# A nanobody against an EVE domain protein, mutation by mutation

The site on this EVE domain-containing protein from Chloroflexota poses a problem of mixed chemistry. Isoleucines, leucines and prolines lie among acidic side chains and lysines, spread over helix, strand and loop. A binder has to cover the greasy parts without stripping water from charges that it cannot pair.

The target sequence: MSQRNRQSRSSIGRNFWMFVEAPQNFEITREIDFSLFGMGAKYRRRAERMQPQDRVLFYINGVRKWPASATITSTYFEDNSPLWHPTTRGESFQYRVKLKPDIVLDEEDYIDAMILGPRLDYVKRWAPENWPLAFWDRLHLLPQRDFRLIEGEMERITSRNNRTNKRENPEPRTDDDNDVGMINDEIRNQAETPPSDRSDDDSSTENCSQLE

The starting nanobody: EVQLVESGGGLVQAGGSLRLFCAASGFISRNYFMAWLRQAPGKRREWVAYIFSSGYAFYADSVRDRFTISRDNAKNTVSLQMNSLKPEDTAIYFCAAYEVIRDSSSGTADLTRHWGQGTQVTVSS

Co-folded model of the target and the binder:
Amino acid sequence: MSQRNRQSRSSIGRNFWMFVEAPQNFEITREIDFSLFGMGAKYRRRAERMQPQDRVLFYINGVRKWPASATITSTYFEDNSPLWHPTTRGESFQYRVKLKPDIVLDEEDYIDAMILGPRLDYVKRWAPENWPLAFWDRLHLLPQRDFRLIEGEMERITSRNNRTNKRENPEPRTDDDNDVGMINDEIRNQAETPPSDRSDDDSSTENCSQLE
Amino acid sequence: EVQLVESGGGLVQAGGSLRLFCAASGFISRNYFMAWLRQAPGKRREWVAYIFSSGYAFYADSVRDRFTISRDNAKNTVSLQMNSLKPEDTAIYFCAAYEVIRDSSSGTADLTRHWGQGTQVTVSS
């Protein structure tokens, strides 16, 4: 279905996830161009809730930074091919979703969670000195307001970088007098069907809803 | 068209060593990583080692400390040095590459797997 038969109902159901990775695993995710995120059996029921068009914020634990945002482009599927490194005992990554990166910051611009974290509704139940414990798990479902706060800062950072580059390397002026207000910023994802070249090496069956 | 060609397989006695090579060509994207997998008779194909363009390498527990994967990004080759070989290492060894291919119109990426034909390694007791 290119569009949901009931598009307003689908928009109401969109979730805003935070995906937590150790620094080593985040580097792996960067190496694969943010194409996948993986989780273990503990998270199967949450993976079942993930739908195309759900939004994602990445959080790097340890260093406590938000480097990137993305959009989920598939339902979950099972794949046992090795990719990420277990960072805790028993950690696994067999349940996966496909992603599209939306904003990827340079490392020097990663958002320090110690600056924005205290403003999140998600952490307000925690004492100010303990709020980072709210991010102890691999997956979190954020309030939309919190997601927009963090991603809005990413947008401001990228806009500031563009203005700096324009002052150093001025671009030709463009005439843009079309000031049409957009009523939503929903990304209409017309995801391409998954690859035609598949290996049978992993026992994963294509559980993702894909047109063939 | 992506092509992967393995070489270096053969018959060796237990305790011996072999070095496998894989030459890769035809990638559309620069975002790929390479791996060795193996398939013993009657068993499912299992991963052995993989290596990212950054040089990070990961190994199955059964081969840790005996096998070393290495990569030459300039030549698009990966190798697997196999030391202290055991009869249970007998298998067809496959070179694999995983390529990120992003749809320019939608921005959606797929992680596509490519396989070589395999090379036989036989370890006699």
């Amino acid at each position: 279905m290119s569009q949901r038969n009931r598009q307003s109902r689908s928009s109401i159901g969109r979730n805003f996830w935070m995906f937590v990775e150790a620094p080593q695993n985040f580097e792996i995710t960067r190496e694969i161009d943010f194409s996948l995120f993986g989780m273990g059996a503990k998270y199967r029921r949450r993976a079942e809730r993930m739908q195309p068009q759900d939004r994602v914020l990445f959080y790097i634990n340890g260093v406590r930074k938000w480097p990137a945002s993305a959009t989920i482009t598939s339902t979950y599927f099972e794949d046992n091919s090795p990719l990420w490194h277990p960072t805790t005992r028993g950690e696994s990554f067999q349940y996966r979703v496909k992603l599209k990166p939306d904003i990827v910051l340079d490392e020097e611009d990663y958002i320090d969670a110690m600056i924005l974290g205290p403003r999140l509704d998600y952490v307000k139940r925690w004492a100010p000195e303990n709020w980072p414990l709210a991010f102890w798990d691999r997956l979190h479902l954020l309030p939309q307001r919190d997601f927009r706060l963090i991603e809005g800062e990413m947008e401001r950072i990228t806009s500031r970088n563009n203005r700096t580059n324009k002052r150093e390397n001025p671009e030709p002026r463009t005439d843009d007098d079309n000031d049409v207000g957009m009523i939503n910023d929903e990304i209409r994802n017309q995801a391409e069907t998954p690859p035609s070249d598949r290996s049978d090496d992993d026992s994963s069956t294509e559980n993702c809803s894909q047109l063939e | 068209e992506v092509q992967l060609v393995e070489s270096g397989g053969g018959l060796v006695q237990a305790g011996g060593s072999l070095r496998l090579f894989c030459a890769a060509s035809g990638f559309i994207s620069r975002n790929y990583f390479m791996a060795w997998l193996r398939q013993a008779p009657g068993k499912r194909r299992e991963w052995v080692a993989y290596i990212f363009s950054s040089g990070y390498a990961f190994y199955a527990d059964s081969v840790r400390d005996r096998f070393t994967i290495s990569r030459d990004n300039a030549k698009n080759t990966v190798s697997l040095q196999m030391n202290s070989l055991k009869p249970e290492d007998t298998a067809i060894y496959f070179c694999a590459a995983y390529e990120v291919i992003r749809d320019s119109s939608s921005g959606t990426a797929d992680l596509t797997r490519h396989w070589g034909q395999g090379t036989q390694v036989t370890v006699s007791s």

All structures and binding effects here are computed, and nothing has been measured. Residues are numbered sequentially along each chain, without an antibody numbering scheme. Every mutation is in the binder, and each mutant is made from and compared with the running best, initially the starting design.

## The helical face and its neighboring loops

F58->Y adds a hydroxyl to a CDR2 ring that rests against target I28 and H85. Predicted affinity is about the same, so the starting design stays. The nanobody adopts a different pose, in which the tyrosine touches H85 but no longer I28. Neither arrangement appears to have an advantage.

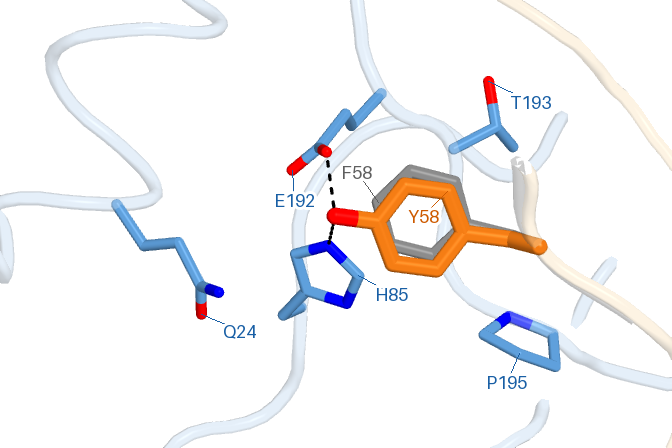
F58->Y near target Q24 and H85, with the old binder laid onto the new pose, the old side chain gray, the new one orange and target residues blue. Only one of the repeated predictions is pictured each time, with dashes for its possible hydrogen bonds; the discussion ignores those that don't recur across predictions.

F33->Q puts an amide in place of a CDR1 ring that lies on target I32 and L83. The mutant underperforms in silico and is dropped. It has no reliable pose to inspect, but glutamine is plausibly a poor substitute for a ring covering aliphatic side chains.

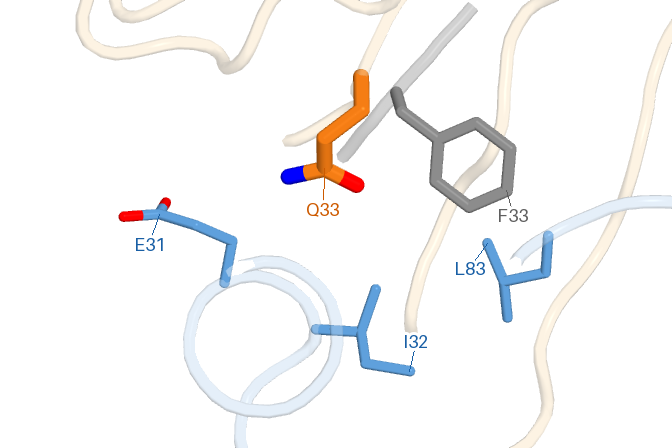
F33->Q with target E31, I32 and L83.

F52->M trades the CDR2 ring that meets target I28 and E31 for a flexible thioether. The prediction hardly moves, and phenylalanine stays. Methionine reaches the same residues in a shifted pose, and the backbone of binder S53 gains a hydrogen bond to target E31. This contact apparently does not require an aromatic ring.

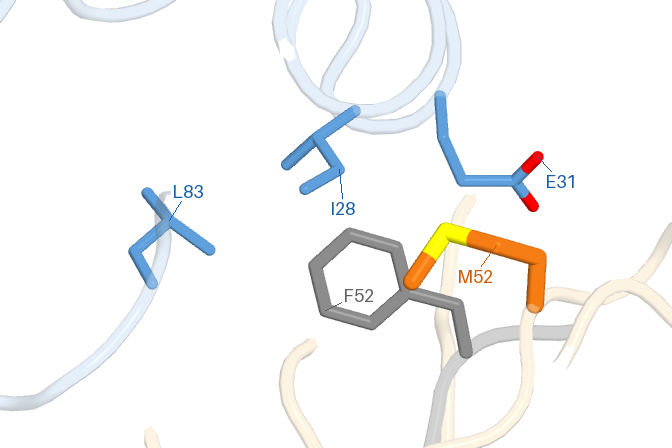
F52->M beside target I28, E31 and L83.

R102->I removes a CDR3 arginine that forms a salt bridge with target D33 and hydrogen-bonds to its backbone. The predicted loss is large, and the mutant is discarded. No pose can be assigned with confidence. Isoleucine has neither a charge nor a side-chain donor, so losing the hold on D33 is the likely cause.

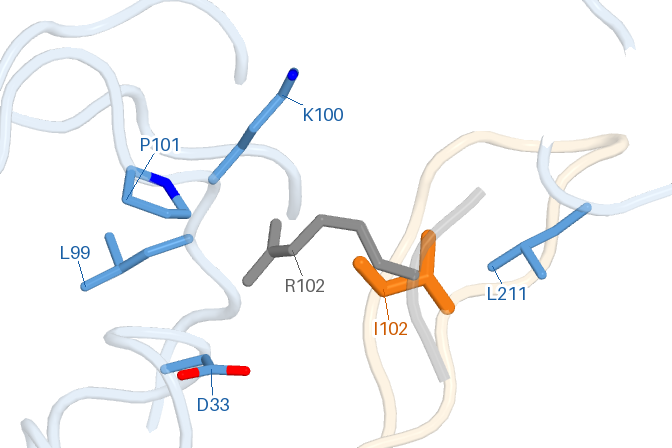
R102->I with target D33, L99, K100 and P101.

F52->Y returns to the ring over target I28 and E31, this time adding a hydroxyl. The mutant ties with the running best in silico and is not kept. Tyrosine lies against target E27 and E31. As the pose shifts, binder L37 and Y98 engage target P82 and the binder's S53 backbone bonds to target E31, while binder Y50 leaves target L83. These changes may simply balance.

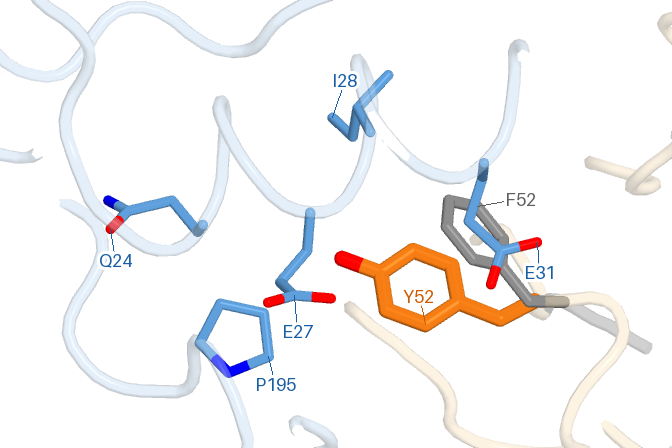
F52->Y near target E27, I28 and E31, with the old binder laid onto the new pose.

R102->N replaces the arginine paired with target D33 by a short, neutral amide. Predicted affinity decreases sharply, so arginine stays. Again there is no trustworthy pose. Since a polar replacement suffers as the hydrophobic one does, the position probably depends on arginine's charge, its reach or both.

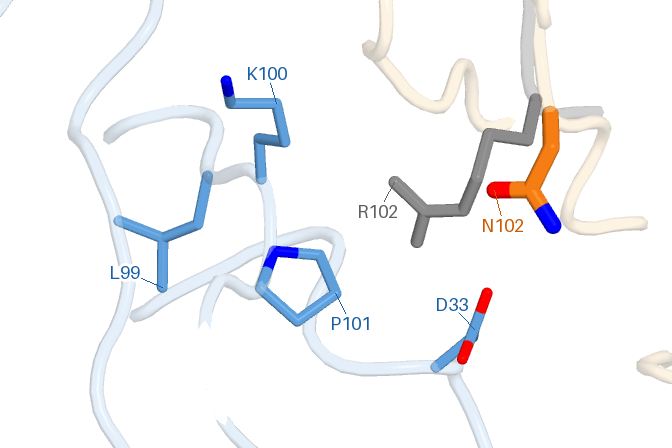
R102->N laid onto the earlier design's pose, with target D33, K100 and P101.

F33->H puts a smaller, more polar ring where phenylalanine covers target I32 and L83. The result is a predicted loss, and the mutation is dropped. In a shifted pose, histidine leans on target E31 and bonds to its backbone, while binder L37 and Y98 pick up target P82. Taken with the glutamine mutant, this suggests that polar contacts do not replace hydrophobic bulk here.

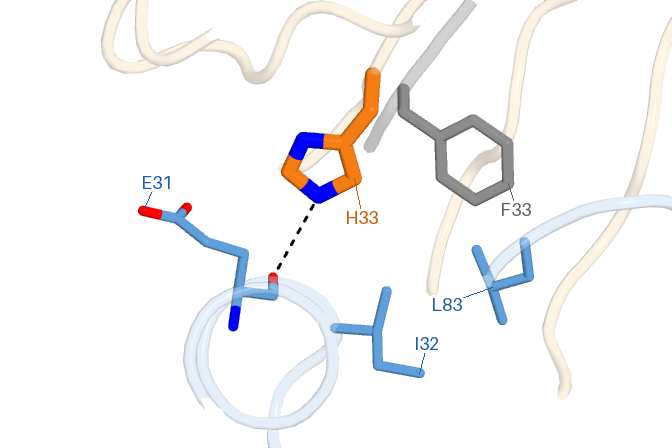
F33->H beside target E31, I32 and L83.

V100->W greatly enlarges a CDR3 residue that touches target I32. Predicted affinity holds level, and valine is retained. Tryptophan still meets I32, and the pose adjusts so that binder L37 reaches target P82, while binder T108 bonds to target T73 and touches target K98. There seems to be room for bulk but little reward for it.

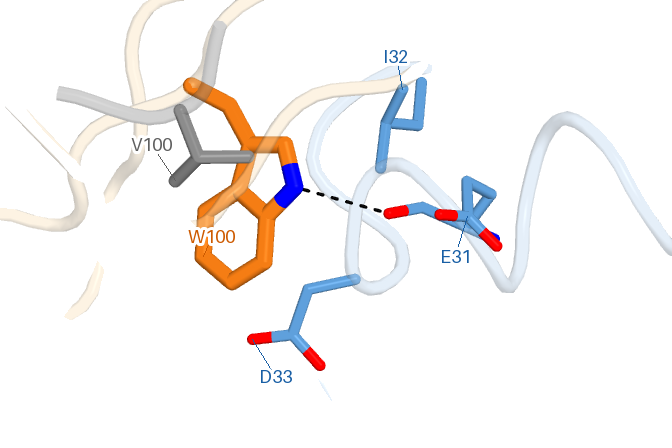
V100->W with target E31, I32 and D33, the old binder laid onto the new pose.

S53->L makes a hydrophobic residue of a CDR2 serine that only grazes target E31. There is no clear predicted change, and serine stays. The pose shifts and binder T108 meets target K98, but leucine finds no lasting partner, which probably explains its lack of effect.

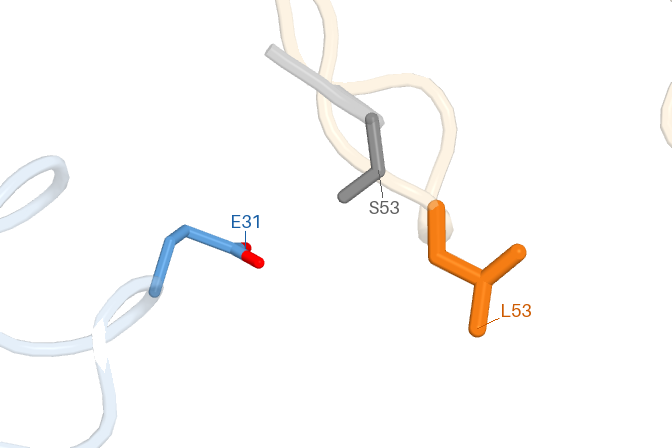
S53->L near target E31.

## CDR3 and the flanking CDRs

R113->I swaps a charged CDR3 side chain, in marginal contact with target D79 and S81, for a branched hydrophobic one. Predicted affinity increases, and this mutant becomes the running best. Isoleucine itself only brushes target S81 and P82. Around it the pose shifts: binder L37 meets target P82, and binder Y98 bonds to the P82 backbone and covers target L83, which binder F33 and Y50 give up.

Removing a long, charged side chain may let this target loop settle against the nanobody. However, similar P82 contacts appear with F52->Y and F33->H without a predicted gain, so they cannot be the whole explanation.

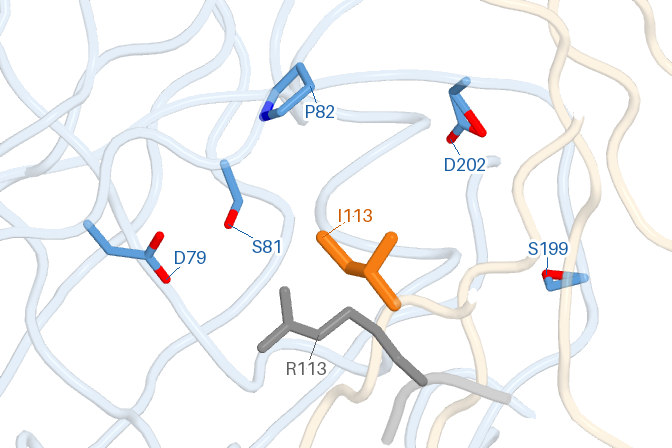
R113->I with target D79, S81 and P82.

F58->Y is now made on the design carrying I113, where the phenylalanine lies against target Q24. The mutation is again neutral in silico and is left behind. Tyrosine keeps the Q24 contact. In the shifted pose, binder S53 bonds to target E31 and binder R102 touches target P101, but the hydroxyl seems to offer no net benefit in either background.

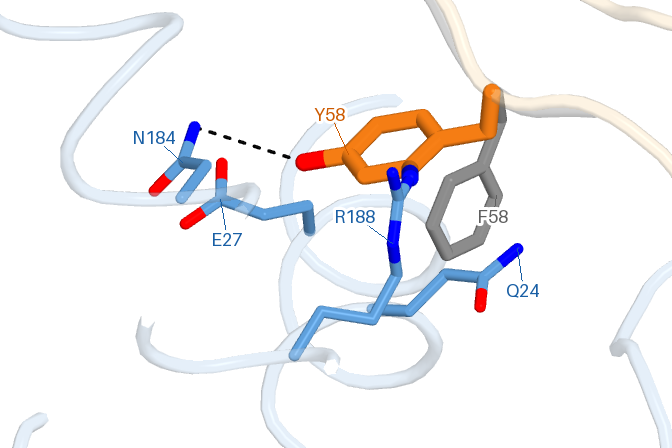
F58->Y near target Q24 and E27, with the old binder laid onto the new pose.

T108->Q lengthens a polar CDR3 residue that rests on target K100. The mutant outperforms the running best in silico and replaces it, so Q108 and I113 both go forward. Glutamine lies against target T73, hydrogen-bonds to it, and also bonds to the backbone of target L99. Its extra reach, with an amide that both donates and accepts, probably lets it bridge partners that threonine cannot span.

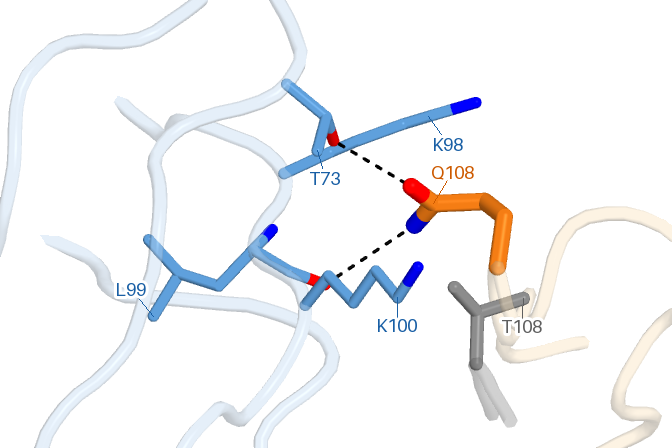
T108->Q among target T73, K98, L99 and K100.

F33->Q is repeated in this background, where the ring sits against target E31. Predicted affinity falls steeply, and phenylalanine is kept. Glutamine only skims target I28 and E31, and binder Q108 loses its bond to the target L99 backbone. Even with a glutamate as its neighbor, the ring seems to matter, perhaps as a broad packing surface that also supports the binder's loops.

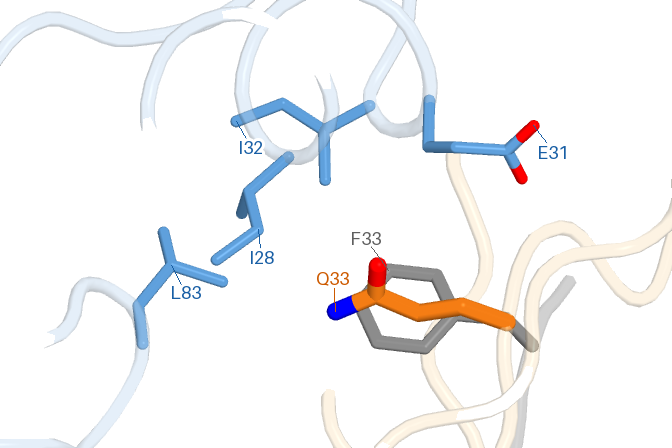
F33->Q with target I28, E31, I32 and L83.

Y56->I changes a CDR2 tyrosine that has no persistent contact with the target. The computed result is a draw, leaving the running best in place. The pose shifts, but isoleucine finds no stable partner either, as expected for a position outside the working interface.

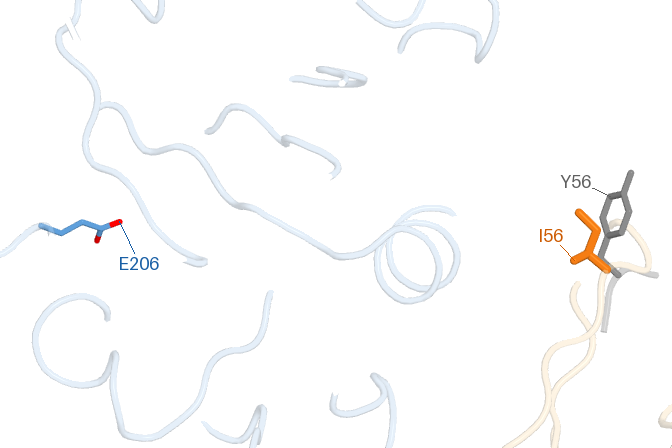
Y56->I with target E206.

## The hydrophobic patch and the rim

L111->E introduces a carboxylate where a CDR3 leucine nestles among target I32, L36 and L83. A large predicted loss follows, and leucine stays. Glutamate touches target S35 and L36, hydrogen-bonds to S35 and forms a salt bridge with target K98. The pose shifts, returning binder F33 to target L83 but breaking the bonds from binder Q108 to target T73 and L99. The new polar contacts probably cannot repay those bonds, the lost hydrophobic packing and the cost of partly desolvating a charge.

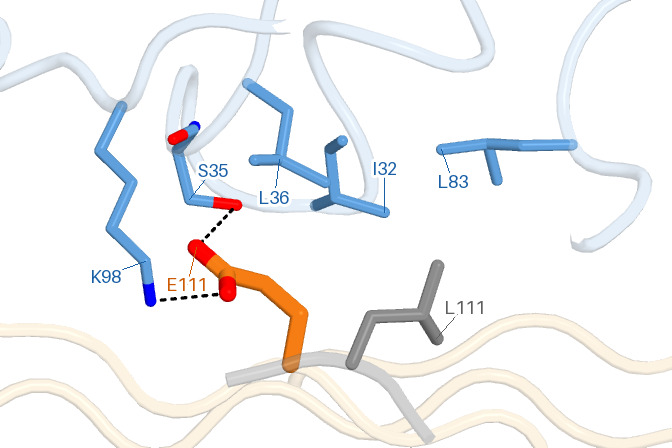
L111->E among target I32, S35, L36, L83 and K98.

Y98->F removes the hydroxyl from a CDR3 tyrosine that covers target P82 and L83 and bonds to the P82 backbone. Predicted affinity decreases, and the mutant is set aside. Phenylalanine keeps L83 but loses both the bond and the packing at P82, while binder S53 gains a bond to target E31 in the shifted pose. Since only the hydroxyl differs, it likely serves to tether the ring to this loop.

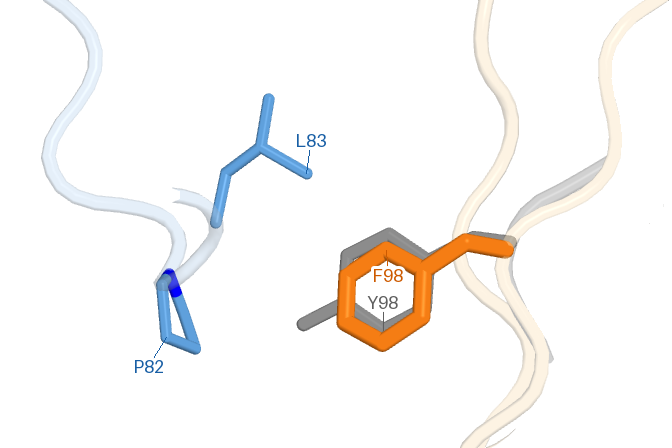
Y98->F beside target P82 and L83.

A57->T adds a small polar branch at a CDR2 position with no sustained target contact. Predicted affinity is essentially unchanged, and alanine remains. Threonine also stays clear of the target, so it presumably has little to gain or disturb.

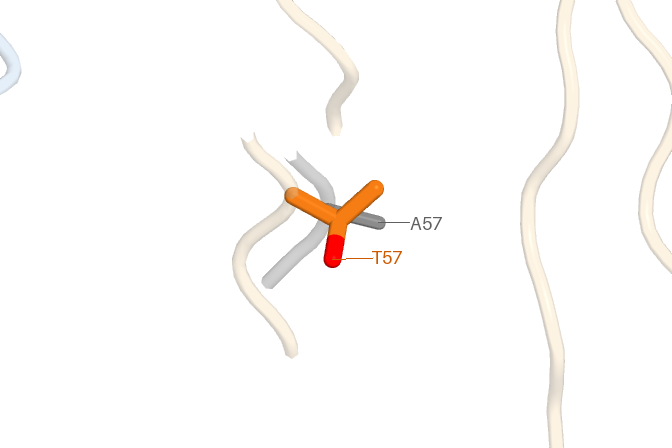
A57->T, with no target residue close enough to draw.

S106->I places a larger, hydrophobic side chain at a CDR3 position that lightly touches target K100. The mutant comes out about even in silico and is not carried forward. Isoleucine makes the same glancing contact, probably burying too little surface to matter.

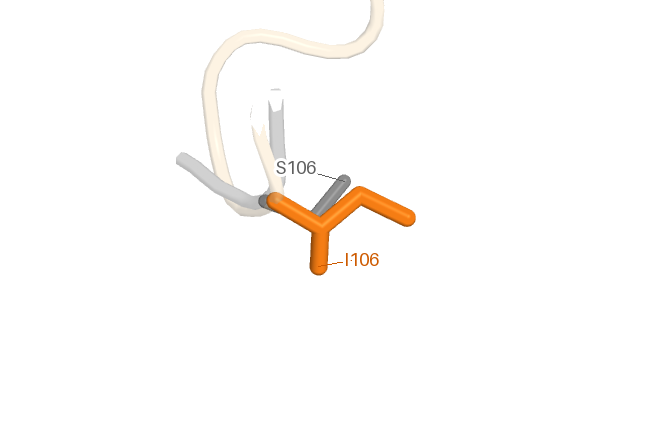
S106->I, with no target residue near enough to be shown.

## The whole interface

The best design overall carries T108->Q and R113->I: EVQLVESGGGLVQAGGSLRLFCAASGFISRNYFMAWLRQAPGKRREWVAYIFSSGYAFYADSVRDRFTISRDNAKNTVSLQMNSLKPEDTAIYFCAAYEVIRDSSSGQADLTIHWGQGTQVTVSS

Its predicted gain over the starting nanobody is large, although confidence in the modelled interface is only moderate.

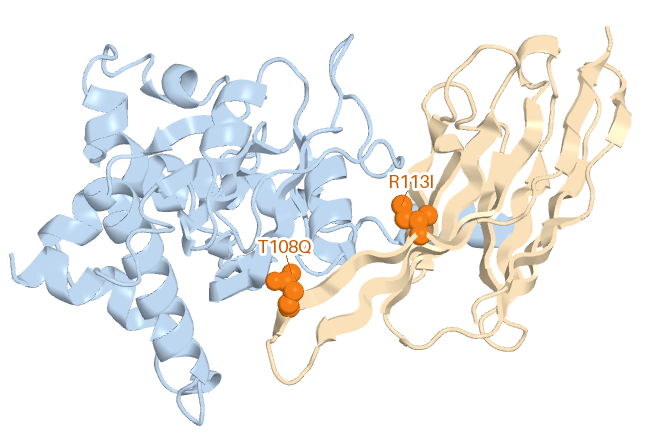
The final complex, with the target pale blue, the binder pale orange and the side chains changed by T108->Q and R113->I as orange spheres.

The predictions favor a hydrophobic center. Binder L111 sits among target I32, L36 and L83, with binder V100 also covering I32. Against the target helix, binder position 33 prefers phenylalanine to either polar replacement. Other binder positions are more forgiving: 52 accepts methionine or tyrosine, 58 tyrosine and 100 tryptophan, all without a predicted gain.

Around that center, they favor polar groups with the reach to meet specific partners. That means arginine at binder 102 for target D33, glutamine at binder 108 for target T73 and the L99 backbone, and tyrosine at binder 98 for the target P82 backbone. Beside that last loop, isoleucine is preferred to arginine at binder 113. The model also pairs binder D110 with target K98, binder L37 and W115 with target P82, and binder W47 and Y50 with target H85, though no mutant tests these positions.

The changes to avoid, by these predictions, are a negative charge at binder 111, a polar replacement for the ring at 33, a shorter neutral residue at 102 and loss of the hydroxyl at 98. Substitutions at binder 53, 56, 57 and 106, which scarcely reach the target, bring no predicted benefit. A new hydrogen bond or salt bridge is most promising when it leaves the hydrophobic center and the existing polar anchors intact.